Mutations in a nanobody directed against a cyanobacterial acetyltransferase

The target is a GNAT family N-acetyltransferase from Cyanophyceae.

Target sequence: MKLEIITERMQLSPVTEADTDELHQLWTQPEIRKYLWDDRIIEASQTQQIVTQSISAFSDREYGLWLARLLNTKPLIGFCGYWPFFEPPQIQLIYGLSPQYWGRGLATEMARAAIDYGFQEWGFKVICASTDVPNKASIAVIKRLGMTYQKQEEINGKETIFYQLNRN

Starting nanobody, numbered sequentially along the chain: QVQLQESGGGLVQPGGSLRLSCTASESISKFARMGWYRQISGKERELVARIYTRDGSTDYSDSVKGRFTITRDNTKNTVYLQMNSLKRGDTAVYYCNALRDEKLINIEIWGQGTQVTVSS

All structures and effects on binding described here are computational predictions, not measurements.

The first step introduces S29K in CDR1 and I107Q in CDR3, and the variant ranks level with the starting design. Ser29 only grazes target Asn156 and Gly157, and lysine likewise just reaches Asn156. Glutamine loses the faint contact of Ile107 with target Gln46. Both positions appear peripheral, and the starting design remains the current lead.

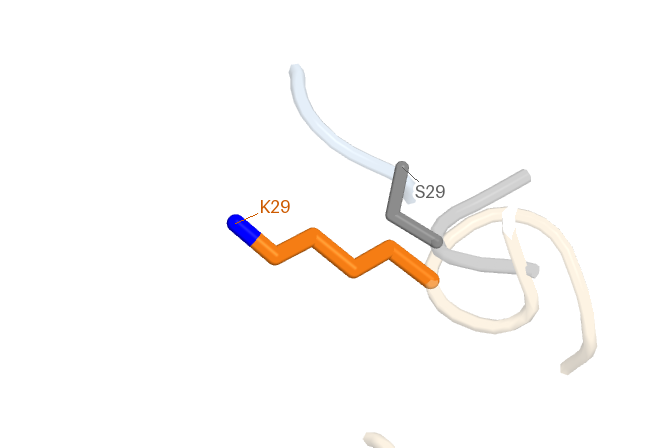
S29K, with no target residue near enough to draw; close-ups show old side chains in gray, new ones in orange and target residues in blue. Throughout, dashed lines are the polar contacts of just the one model drawn; the description keeps to bonds found in a majority of the models.

I105H, in CDR3, is predicted to destabilize the complex. Ile105 packs against Gln46 and Ile50 on a target helix, whereas the histidine variant cannot be placed reliably. A polar ring may suit this surface less well than an aliphatic side chain. Isoleucine is retained.

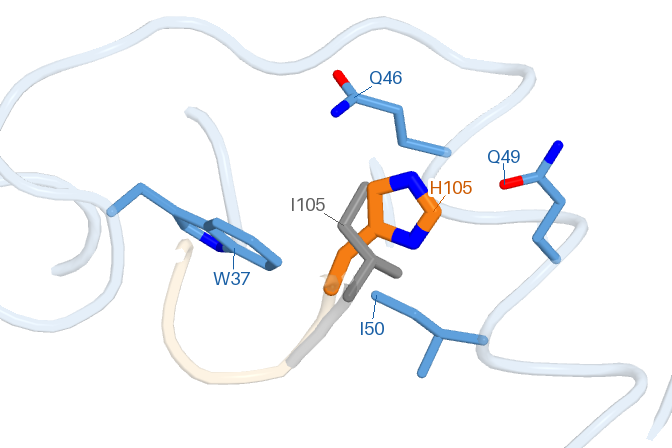
I105H with target Trp37, Gln46, Gln49 and Ile50.

D101G, also in CDR3, scores below the current lead. Asp101 forms a hydrogen bond with target Asn156, and the glycine variant has no well-defined binding mode. Glycine offers no replacement contact and may make the loop more flexible, so the mutation is dropped.

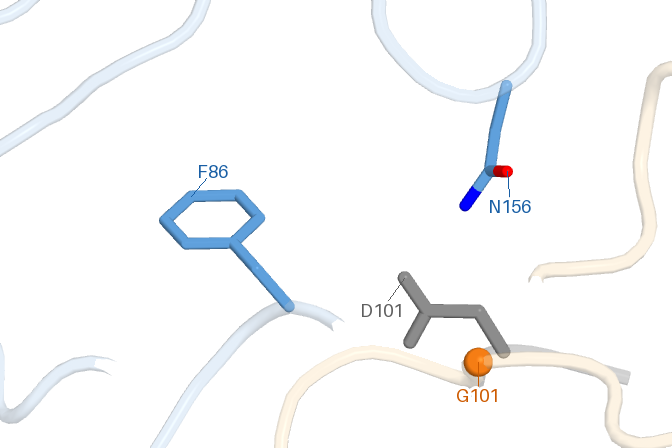
D101G with target Phe86 and Asn156.

Y52T in CDR2 together with D101M is predicted to stabilize the complex, and this variant becomes the current lead. Thr52 packs against target Glu87, as tyrosine did. Met101 gives up the hydrogen bond to Asn156 and lies against target Phe85, Phe86 and Glu87. Elsewhere, binder Ile105 gains contact with target Trp37, binder Leu104 loses contact with target Leu36, and binder Arg100 no longer sits near the like charge of target Arg40. A flexible, nonpolar methionine plausibly suits the aromatic residues, although its contribution cannot be separated from that of Y52T.

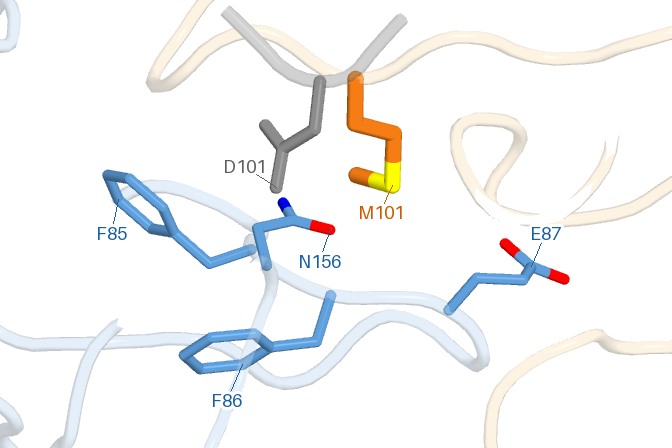
D101M with target Phe85, Phe86, Glu87 and Asn156.

The next step pairs R33S in CDR1 with E102Y in CDR3. The variant ranks far lower and is discarded. In the current lead, Arg33 forms a salt bridge with target Glu87, and Glu102 forms one with target Arg40. Neither replacement can supply these charge pairs, which may explain why no dependable complex emerges. Either mutation could be responsible.

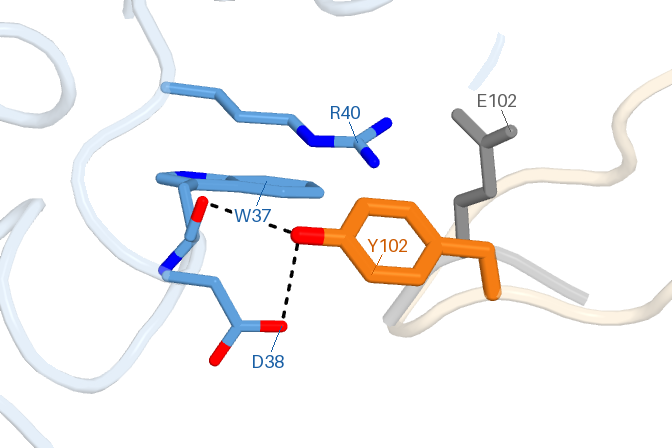
E102Y with target Trp37, Asp38 and Arg40.

With K103W and L104W in CDR3, the nanobody is predicted to bind much more weakly. Lys103 hydrogen-bonds to the backbone of target Tyr35 and forms a salt bridge with Asp38. Leu104 sits among target Trp27, Trp37, Ile50, Trp83 and Phe85, with a backbone hydrogen bond to Trp83. The variant's position is uncertain, but the tryptophans remove a positive charge and probably crowd this hydrophobic pocket. Neither is kept.

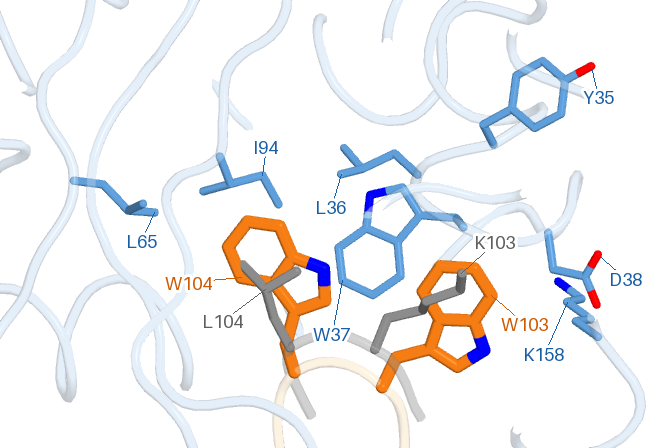
K103W and L104W with target Tyr35, Leu36, Trp37, Asp38, Leu65, Ile94 and Lys158.

K103R scores above the current lead and is carried forward. Arginine preserves the hydrogen bond to the target Tyr35 backbone and the packing against Leu36 and Trp37. It also forms salt bridges with both Asp38 and Asp132, whereas lysine in the preceding lead pairs only with Asp38. The broad guanidinium group may span these carboxylates more readily here, despite the nearby positive charge of target Lys158.

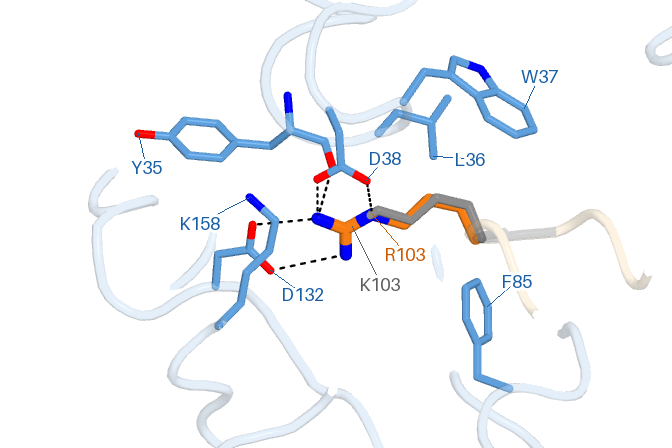
K103R with target Tyr35, Leu36, Trp37, Asp38, Asp132 and Lys158.

R54Y, in CDR2, ranks lower and is not adopted. Arg54 forms a salt bridge with target Glu153 and a hydrogen bond with Gln90, although it lies close to the positive Lys151. Tyrosine still packs against Glu153 and hydrogen-bonds to it, but loses the charge pairing and the bond to Gln90. These interactions appear to be worth more than relief from repulsion by Lys151.

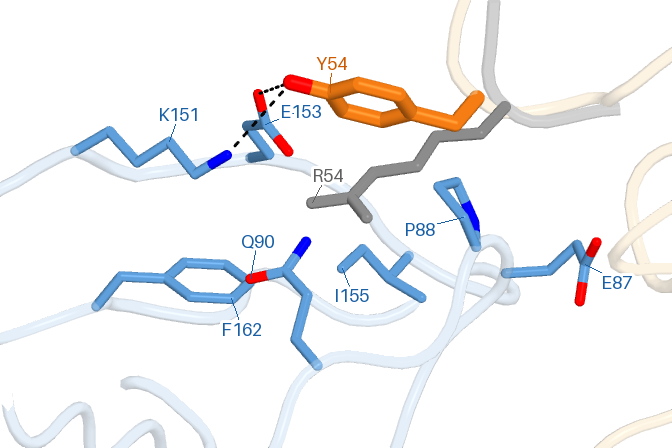
R54Y with target Gln90, Lys151, Glu153 and Ile155.

Combining R54Y with S29T and E102Q is predicted to destabilize the complex severely, and the current lead stands. Ser29 has only a marginal contact with target Asn156, but the other mutations remove the charges that pair with target Glu153 and Arg40. No reliable arrangement is obtained. The decline exceeds that of R54Y alone, suggesting a further cost from S29T, E102Q or both.

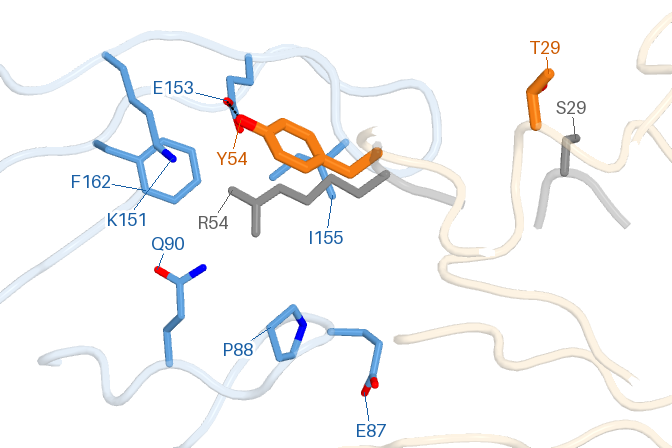
R54Y and S29T with target Gln90, Lys151, Glu153 and Ile155.

R54L with L104I scores far below the current lead and is rejected. Leucine at position 54 cannot reproduce the polar interactions with target Gln90 and Glu153. Isoleucine at position 104 remains hydrophobic, but branches closer to the backbone and may fit the pocket around target Trp37, Trp83 and Phe85 poorly. With the binding mode unresolved, both explanations are tentative.

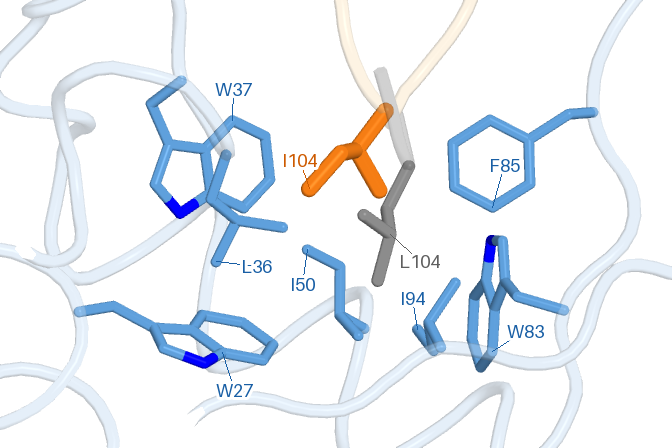
L104I, laid onto the earlier design's pose, with target Trp27, Trp37, Ile50, Trp83 and Phe85.

A step combining E102I, R103K and I105L in CDR3 is predicted to bind more tightly and becomes the current lead. Ile102 trades the salt bridge with target Arg40 for packing against Trp37, Asp38 and Arg40, so an acidic residue is evidently not essential here. The restored Lys103 keeps the bonds to the target Tyr35 backbone and Asp132 and packs against Leu36 and Phe85, but does not pair with Asp38. Leu105 contacts target Trp37 and Gln46 while losing Ile50.

The changes extend beyond the mutated positions. Binder Ser29 gains a backbone hydrogen bond with target Gly157, binder Arg54 packs against target Ile155, and binder Leu104 exchanges target Trp27 for Leu65. Binder Ala32 and Met101 lose contact with target Glu87 and Phe85, respectively. The gain may reflect this broader resettling and cannot be assigned to one mutation.

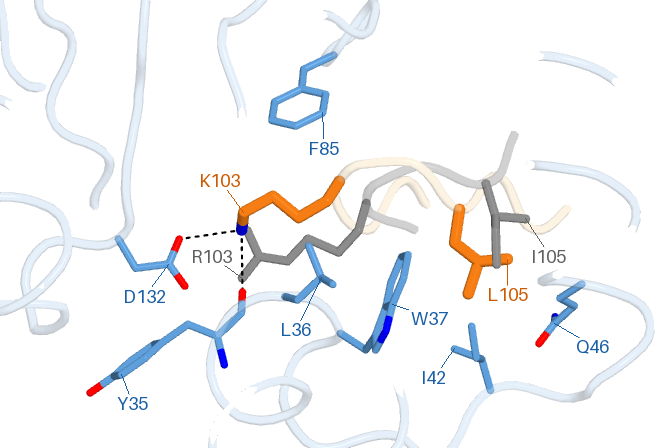
R103K and I105L with target Tyr35, Leu36, Trp37, Gln46, Phe85 and Asp132.

L105R ranks far lower and is set aside. Leu105 rests against target Trp37 and Gln46, whereas the arginine variant cannot be positioned with confidence. As with histidine, a polar side chain appears ill suited to this largely uncharged patch.

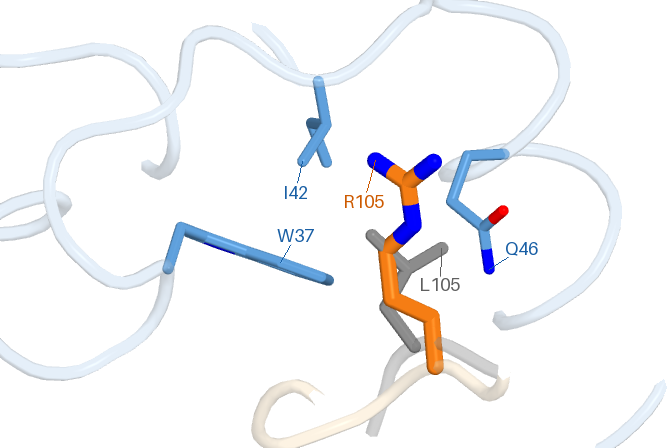
L105R with target Trp37, Ile42 and Gln46.

R33K, R54N and I102V together are predicted to weaken binding greatly, and none is retained. Lysine keeps the charge that pairs with target Glu87 but has a shorter reach. Asparagine cannot form the salt bridge with target Glu153, and valine offers less surface to target Trp37, Asp38 and Arg40. The predicted complex is too uncertain to show which loss matters most.

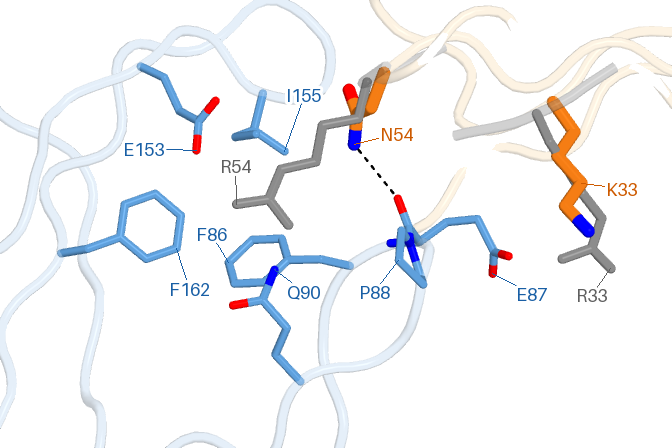
R54N and R33K with target Phe86, Glu87, Gln90, Glu153 and Ile155.

I102L with L105V scores far below the current lead, which is kept. Leu102 touches the same target residues as isoleucine, and Val105 retains target Trp37 and Gln46 while adding Ile50. These contacts do not explain the decline, although it suggests that hydrophobic character alone is insufficient at one or both positions.

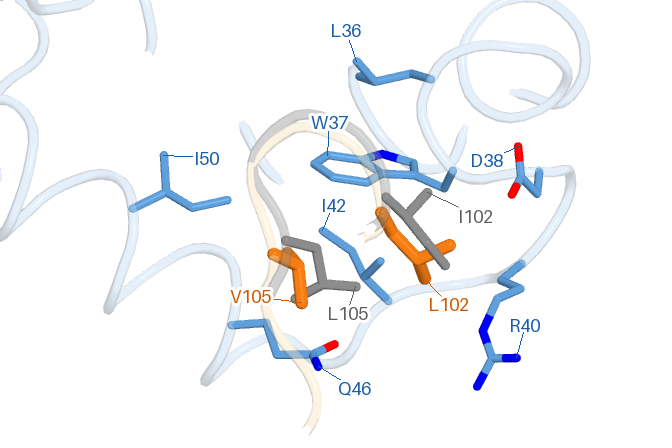
I102L and L105V with target Trp37, Asp38, Arg40, Gln46 and Ile50.

T52P with L105P is predicted to destabilize the complex strongly and is not carried forward. Thr52 packs against target Glu87, and Leu105 against target Trp37 and Gln46, but the variant has no dependable binding mode. Proline restricts the backbone and removes its amide hydrogen, which could distort CDR2, CDR3 or both.

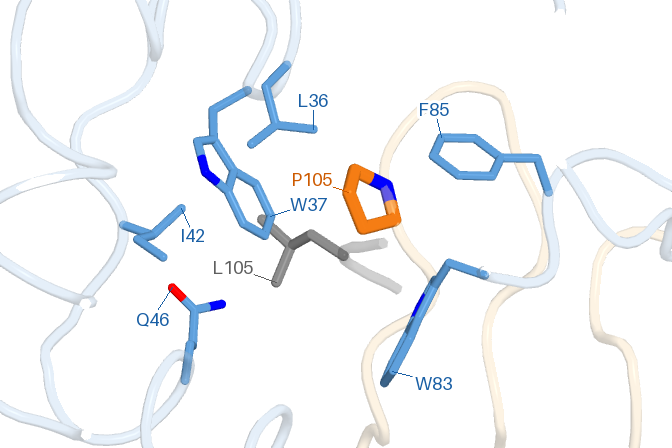
L105P with target Leu36, Trp37, Ile42, Gln46, Trp83 and Phe85.

The best design overall carries Y52T, D101M, E102I and I105L, with position 103 returned to lysine. It ranks far higher than the starting nanobody, and its interface is predicted with moderate confidence.

Final sequence: QVQLQESGGGLVQPGGSLRLSCTASESISKFARMGWYRQISGKERELVARITTRDGSTDYSDSVKGRFTITRDNTKNTVYLQMNSLKRGDTAVYYCNALRMIKLLNIEIWGQGTQVTVSS

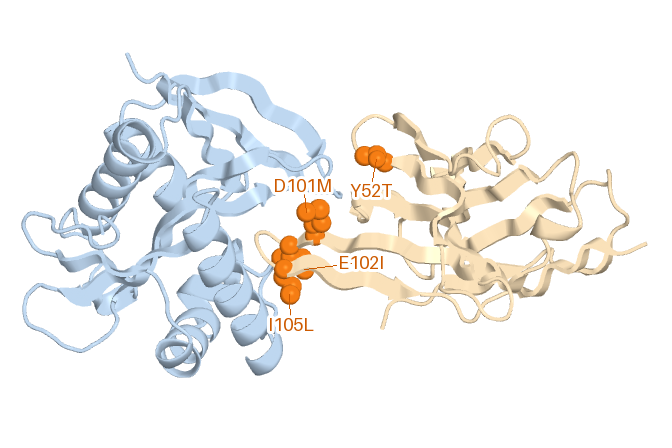
The final complex, with the target in pale blue, the binder in pale orange and side chains that differ from the start as orange spheres.

Against this target, the predictions favor a largely hydrophobic CDR3 flanked by positive charges. Binder Leu104 occupies the pocket formed by target Trp37, Ile50, Leu65, Trp83, Phe85 and Ile94. Around it, the preferred combination places Met101 against target Phe86 and Glu87, Ile102 against target Trp37, Asp38 and Arg40, and Leu105 against target Trp37 and Gln46. Binder position 103 favors lysine or arginine, which can reach target Asp132 and the Tyr35 backbone. Outside CDR3, the best design keeps Arg33 and Arg54 paired with target Glu87 and Glu153, respectively, and Thr52 packed against Glu87.

The predictions disfavor glycine at binder position 101, histidine or arginine at 105, and tyrosine in place of Arg54. Tryptophans at 103 and 104, prolines at 52 and 105, and replacements of Arg33 also fare poorly, although only combinations were tested. Even conservative aliphatic exchanges at 102, 104 and 105 occur in much lower-ranked variants, so side-chain shape probably matters alongside hydrophobicity.